# Mutations at a nanobody's interface with a DUF4375 protein

The binder, a nanobody, covered a surface of β-strands and adjoining loops on a DUF4375 domain-containing protein from Bacteroidota, where aromatic side chains lay among charged ones. All structures and binding outcomes described here were predicted by computation, and none was measured.

Target sequence: MKLKLTIFILTLIMSINTFAQIQQNDYNLFQAKEFSKDISLFKAKTFLIHNVLKTSESALQFEAIPLAAASSGEMTTLLYKCESQNKEGLVLGFYGEYWNDAGVIFQGYGFKNLSKDQAFEFLNKIESEIDKNNKFLKSNNDNNNIVFEYNDLKVVIWTTSGSYLMRIYWNGFDSTWEKTSYERSKRRFERKI

Starting nanobody: EVQLLESGGGEVQPGGSLRLSCAASGFLSVTDYLSWYRQAPGKQREWVSVIMGIVVELYAESVKGRFTISRDNAKNTLYLQMSSLRAEDTAVYYCARGQKTGGRISLVSWGQGTLVTVKP

This is the structural model for those sequences.
Amino acid sequence: MKLKLTIFILTLIMSINTFAQIQQNDYNLFQAKEFSKDISLFKAKTFLIHNVLKTSESALQFEAIPLAAASSGEMTTLLYKCESQNKEGLVLGFYGEYWNDAGVIFQGYGFKNLSKDQAFEFLNKIESEIDKNNKFLKSNNDNNNIVFEYNDLKVVIWTTSGSYLMRIYWNGFDSTWEKTSYERSKRRFERKI
Amino acid sequence: EVQLLESGGGEVQPGGSLRLSCAASGFLSVTDYLSWYRQAPGKQREWVSVIMGIVVELYAESVKGRFTISRDNAKNTLYLQMSSLRAEDTAVYYCARGQKTGGRISLVSWGQGTLVTVKP
Repeated sequence: MKLKLTIFILTLIMSINTFAQIQQNDYNLFQAKEFSKDISLFKAKTFLIHNVLKTSESALQFEAIPLAAASSGEMTTLLYKCESQNKEGLVLGFYGEYWNDAGVIFQGYGFKNLSKDQAFEFLNKIESEIDKNNKFLKSNNDNNNIVFEYNDLKVVIWTTSGSYLMRIYWNGFDSTWEKTSYERSKRRFERKI
Repeated sequence: EVQLLESGGGEVQPGGSLRLSCAASGFLSVTDYLSWYRQAPGKQREWVSVIMGIVVELYAESVKGRFTISRDNAKNTLYLQMSSLRAEDTAVYYCARGQKTGGRISLVSWGQGTLVTVKP
């Protein structure tokens, strides 16, 4: 009985070490893993469970729907709905290296929750500022910029080769969000929320 | 390739001020990381300040309130305004330019350094 339990524990320990080694090796290839929707979705669900939803002894039902992942690998968007708690919104995922307050560059990720109303306000403000400033931005690619804030999010927008790019500054992250991923996120949020 | 050249170092009394400049040989993107590091004799290089693009400025705790980082995009130049200088600020000061590609920040250019000496 002790020997069987010892073998089982050793098997579990070896499995844990195998997962840890895979994560370290995949960290060196993390650009591909960092872009994996399965990994991003798991981390975003963990954020929802710990920071947005309230759990109890009773089972909690919620939806978590990935909307888009930026080709930069630095942004994800996820829609969530929890009817029983009347909670729904958008989770912005920030990924990559960032500067902390001590000037150390870390690799990591962070998640920003936007309620339904906040998500519409943010997504609509980006569209509105692009529309209002279209001529200015396109008259001098790379050199003409607009900047605006939405709560603790800071957005810089410019054009390159006639296409918009933006950078979102939040909590030490400065993630690039290209036009197509933003537009896909907004369209899918509007249709599915 | 962008090259960086620091200037403005020198000797100063405690409590004095200096302004360091870092001139770039080419275009500095609005998304670049422009930073100052310093290295005292026999010590490891340490971070002093960074300006992230044109939006966010961060400072090491030891220099907060005394040092100000800035950039002049028209001149492709980074600055460090140093005030209330102390003996422990004596070091060679380096500027660095960084870029973010695929979520990774790389410091791709370094200056040669400029010496700041705060006399005891």

Residues are numbered sequentially along each chain, without an antibody numbering scheme. All mutations were in the binder.

## Round 1: L58F

L58 in CDR2 only grazed target W99, N100 and D101. Phenylalanine was predicted to be tolerated. Its ring rested against target W99 without evident benefit, and the starting sequence remained the working design.

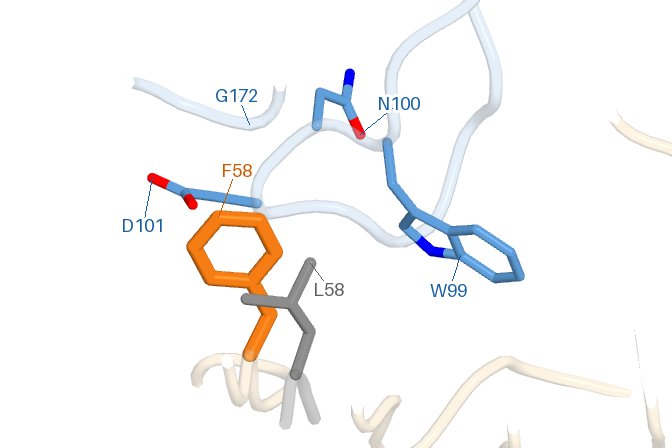
L58F near target W99, N100 and D101, with the old side chain gray, the new one orange and target residues blue. Each close-up shows one of several predicted models, with close polar atoms joined by dashes; some don't hold up in repeat predictions, and the text doesn't count them.

## Round 2: T31S+Y33V

In CDR1, T31 lay against target W158 and R167, while Y33 contacted target W99 and hydrogen-bonded to D174. The pair was predicted to be severely damaging and was discarded. No reliable pose emerged. Losing the tyrosine's hydrogen bond may have mattered, but neither mutation was isolated.

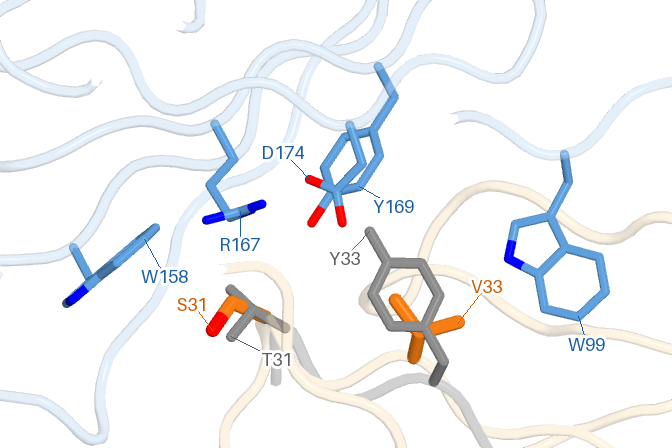
T31S+Y33V with target W99, W158, R167 and D174.

## Round 3: Y33L+I105L

Y33 changed again, now with CDR3's I105, which contacted target E97 and I105 and made a backbone hydrogen bond to E97. This pair too was rejected, predicted to be severely damaging. The binder could not be placed confidently. Both pairs left position 33 unable to form side-chain hydrogen bonds, a possible common cause.

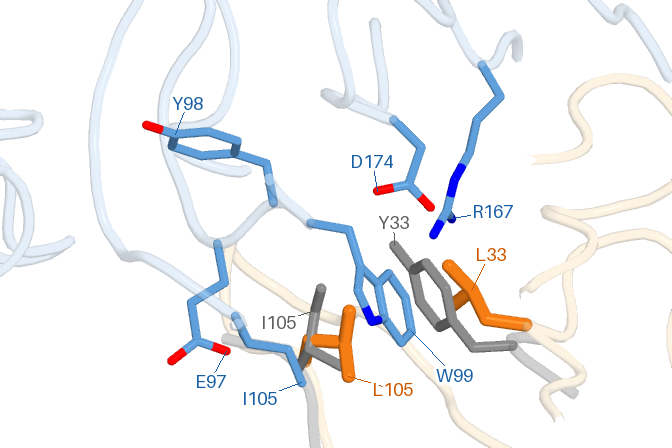
Y33L+I105L with target E97, W99, I105 and D174.

## Round 4: G103T

Binder G103 in CDR3 hydrogen-bonded through its backbone to target E74 and the backbone of E97. Threonine, predicted to be tolerated, was not adopted. It kept the E97 bond and traded the E74 bond for contact with target G96, perhaps an even exchange.

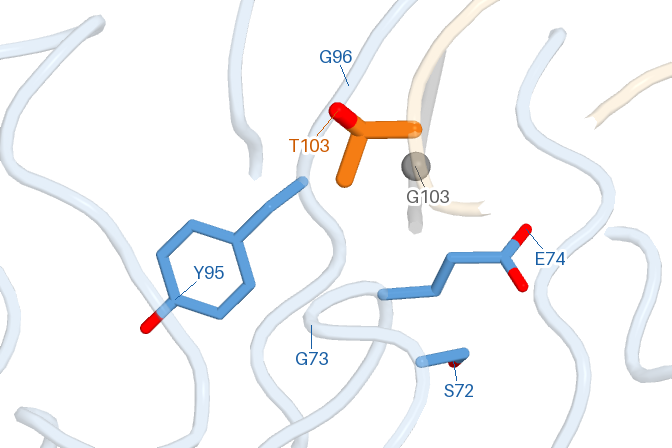
G103T with target S72, E74 and G96.

## Round 5: G98Y

G98 in CDR3 had no consistent contact with the target. Tyrosine was predicted to be advantageous and entered the working design. Its ring met target W99 and I105, probably covering hydrophobic surface that glycine left open. Binder W47 also gained contact with target D101, and binder I105 with target Y98.

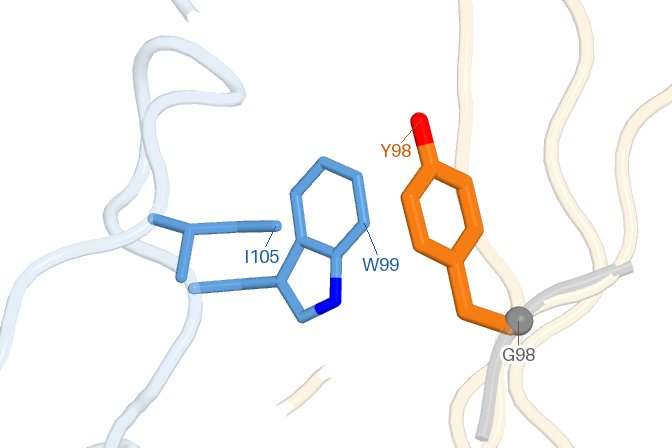
G98Y with target W99 and I105, the old binder superposed on the new pose.

## Round 6: V50W

V50 in CDR2 sat against target W99. Tryptophan was predicted to be damaging, so valine stayed. W50 still touched W99, as binder I105 now did, but binder Y98 lost contact with target I105. The bulky indole may have disturbed neighbouring packing.

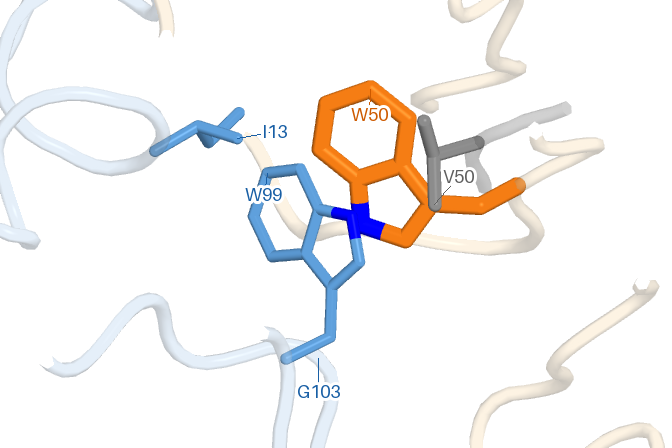
V50W with target W99 and G103.

## Round 7: K100L

K100 in CDR3 touched target E74, hydrogen-bonded to the backbones of E97 and D174, and formed a salt bridge with D174. The mutation was predicted to be damaging and was dropped. Leucine merely lay against D174, suggesting that this acidic patch was better served by a charged hydrogen-bond donor.

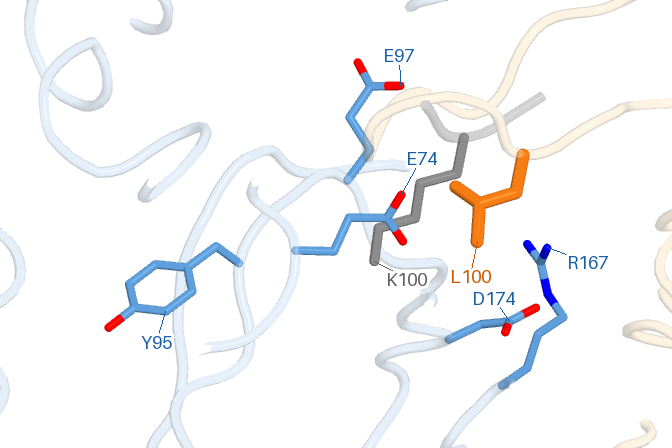
K100L with target E74, E97 and D174.

## Round 8: T101K

T101 in CDR3 brushed target E74. Lysine was predicted to be tolerated, leaving the working design unchanged. It made equally little contact with E74, so the added charge apparently found no firm partner.

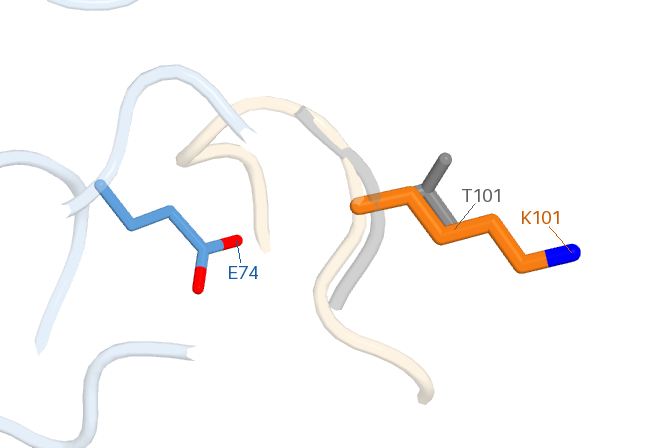
T101K with target E74.

## Round 9: S35R

S35 in CDR1 made marginal contact with target W99. Arginine was predicted to be damaging and was not kept. It lay along W99 and hydrogen-bonded to the backbone of target G103. Binder W47 exchanged its contact with target D101 for a bond to the A102 backbone, and binder I105 reached W99. These contacts did not explain the decline.

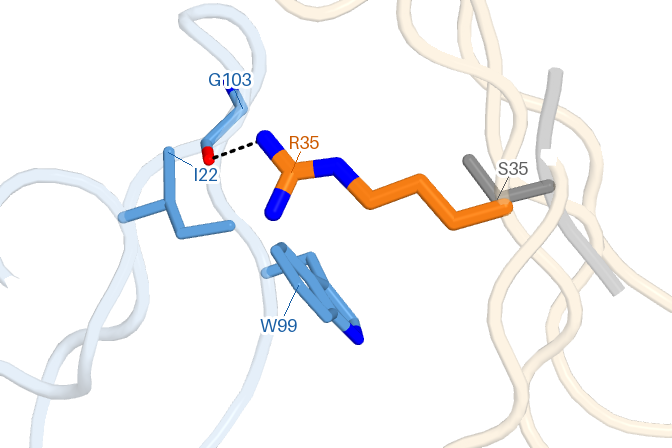
S35R with target W99 and G103.

## Round 10: Y98K+I105Y

Binder Y98 covered target W99 and I105, while binder I105 contacted target E97, Y98 and I105. Together the mutations were predicted to be damaging, and both were discarded. K98 retained only target I105. Y105 gained hydrogen bonds to target W99 and D174 but lost target Y98. Elsewhere, a salt bridge formed between binder K100 and target E74, while other contacts disappeared. Poorer aromatic packing at either position may have outweighed the new bonds.

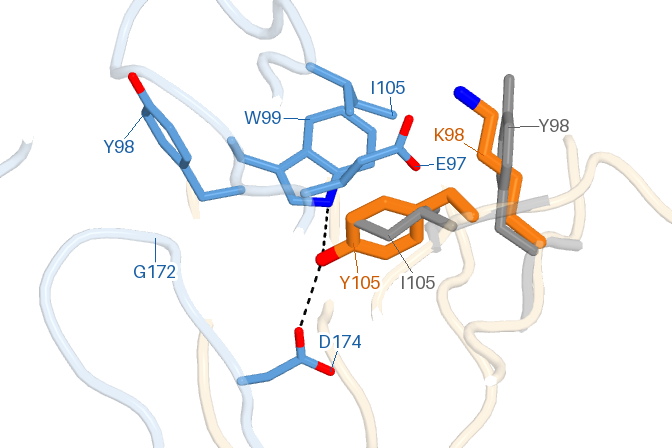
Y98K+I105Y with target E97, Y98, W99, I105 and D174.

## Round 11: V30K

V30 in CDR1 rested on target N145 and W158. Predicted to be advantageous, lysine joined Y98 in the working design. It kept the W158 contact and hydrogen-bonded to target N145 and the D142 backbone, its long chain and polar tip plausibly suiting this mixed surface. Contacts also shifted elsewhere: binder K100, for example, gained a salt bridge with target E74, while binder T31 lost target W158.

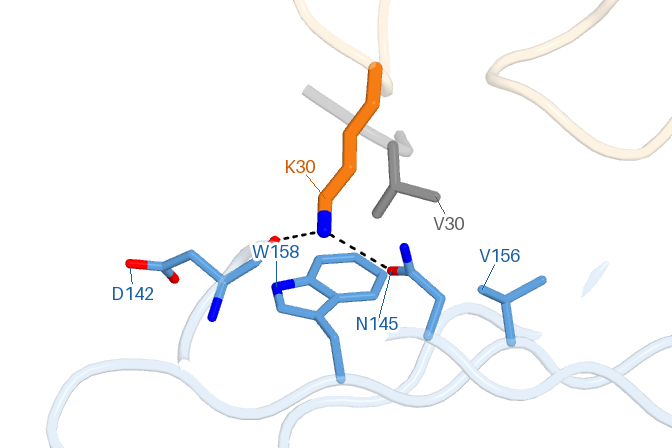
V30K with target D142, N145 and W158.

## Round 12: T101S

T101 now had no persistent target contact. Serine was predicted to be tolerated but was not carried forward. It likewise made no steady contact, which probably accounted for the neutral result.

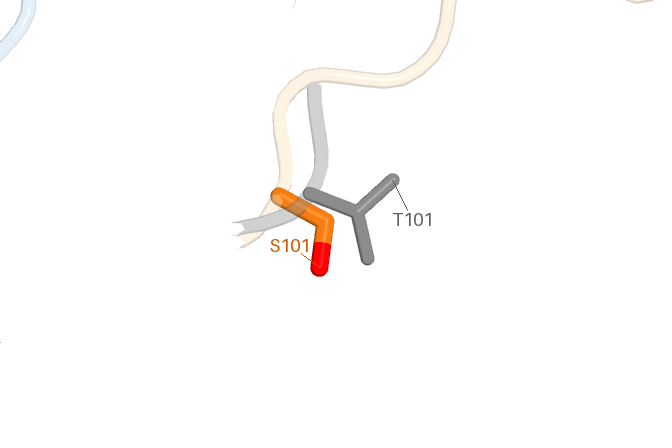
T101S, with no target residue near enough to be drawn.

## Round 13: L28I+Y33D

L28 in CDR1 made no lasting target contact, whereas Y33 still touched target W99 and hydrogen-bonded to D174. The pair was predicted to be advantageous, and both mutations entered the working design. I28 also lacked steady contact. D33 touched and hydrogen-bonded to target W99, although it lay near the similarly charged D174.

Binder T31 regained target W158, and binder M52 met target W99 as binder S35, W47 and L58 left it. A hydrogen bond to the indole may have offset the charge repulsion, but the gain could not be assigned to either mutation alone.

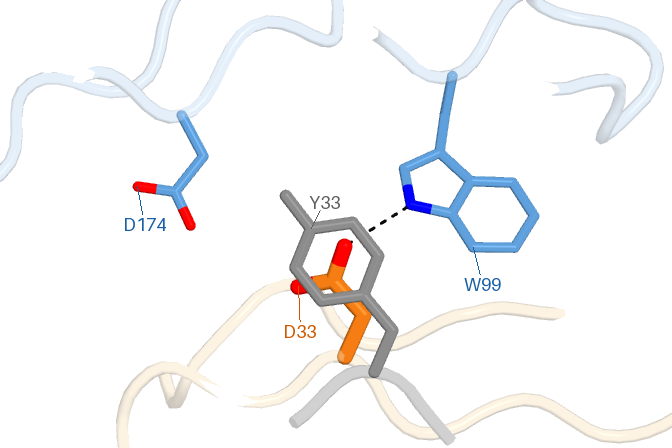
Y33D with target W99 and D174.

## Round 14: I105L

Binder I105 was nestled among target E97, Y98, W99 and I105. Leucine alone was predicted to be damaging, and isoleucine was retained. L105 preserved the backbone bond to E97 and most of the packing but, like Y105, lost target Y98. Isoleucine's β-branched shape probably fitted better.

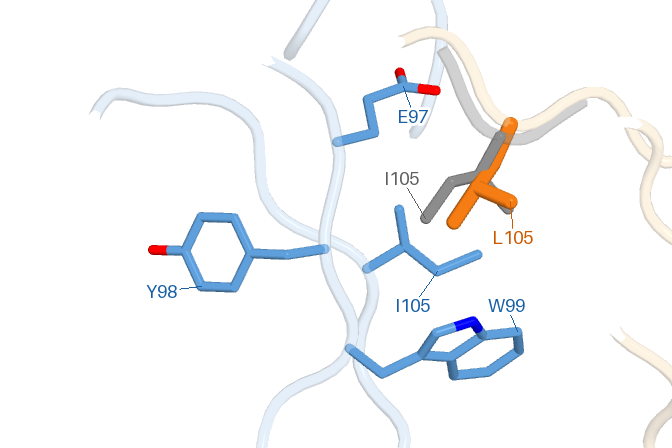
I105L with target E97, Y98, W99 and I105, the old binder superposed on the new pose.

## Round 15: G102L

The backbone of G102 in CDR3 hydrogen-bonded to target Q31. Leucine was predicted to be tolerated, and the working design kept its glycine. Contact with target S72 replaced the bond, apparently balancing its loss.

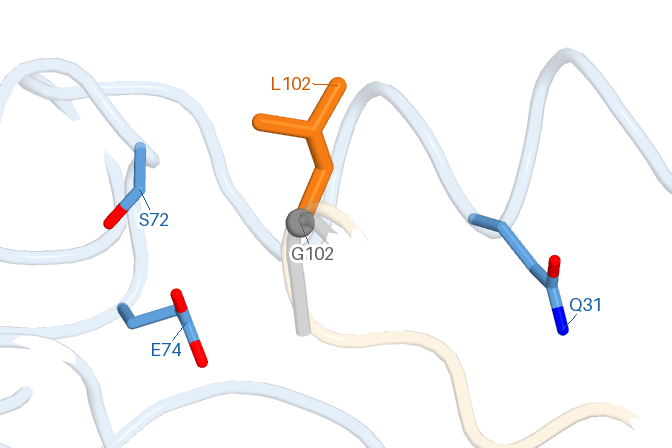
G102L with target Q31, S72 and E74.

## The combined design: L28I+V30K+Y33D+G98Y

The best design carried these four mutations. Together they were predicted to be strongly advantageous over the start, with a confidently modelled interface.

Final nanobody: EVQLLESGGGEVQPGGSLRLSCAASGFISKTDDLSWYRQAPGKQREWVSVIMGIVVELYAESVKGRFTISRDNAKNTLYLQMSSLRAEDTAVYYCARYQKTGGRISLVSWGQGTLVTVKP

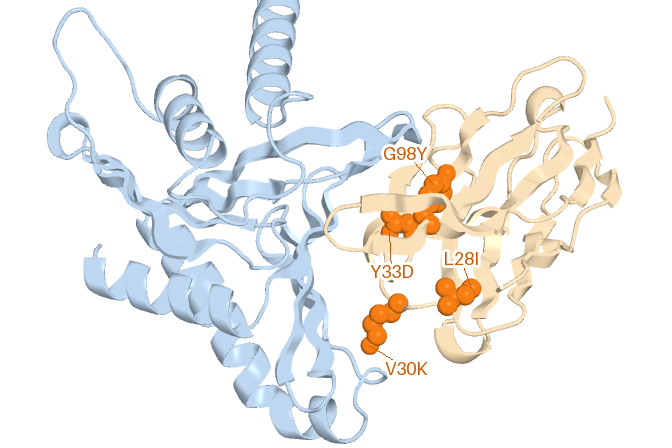
The final complex, with the target pale blue, the binder pale orange and side chains that differ from the start as orange spheres.

The predictions favored a binder that surrounded target W99, with an aromatic residue at 98, a compact valine at 50 and isoleucine at 105. At 33 they favored a hydrogen-bonding side chain, tyrosine or aspartate, though that position was only changed alongside others. Lysine suited position 30, beside target D142, N145 and W158, and position 100, beside target D174. Backbone bonds from binder 103 and 105 held CDR3 against target E97. Binder T31, W47, M52, V55, V56 and R104 supplied further packing, but none was varied alone.

Positions 58 and 101–103 accepted the mutations tried without gain. The predictions disfavored tryptophan at 50, arginine at 35, leucine at 100 or 105, the pair Y98K+I105Y and, most strongly, the pairs that placed an aliphatic residue at 33.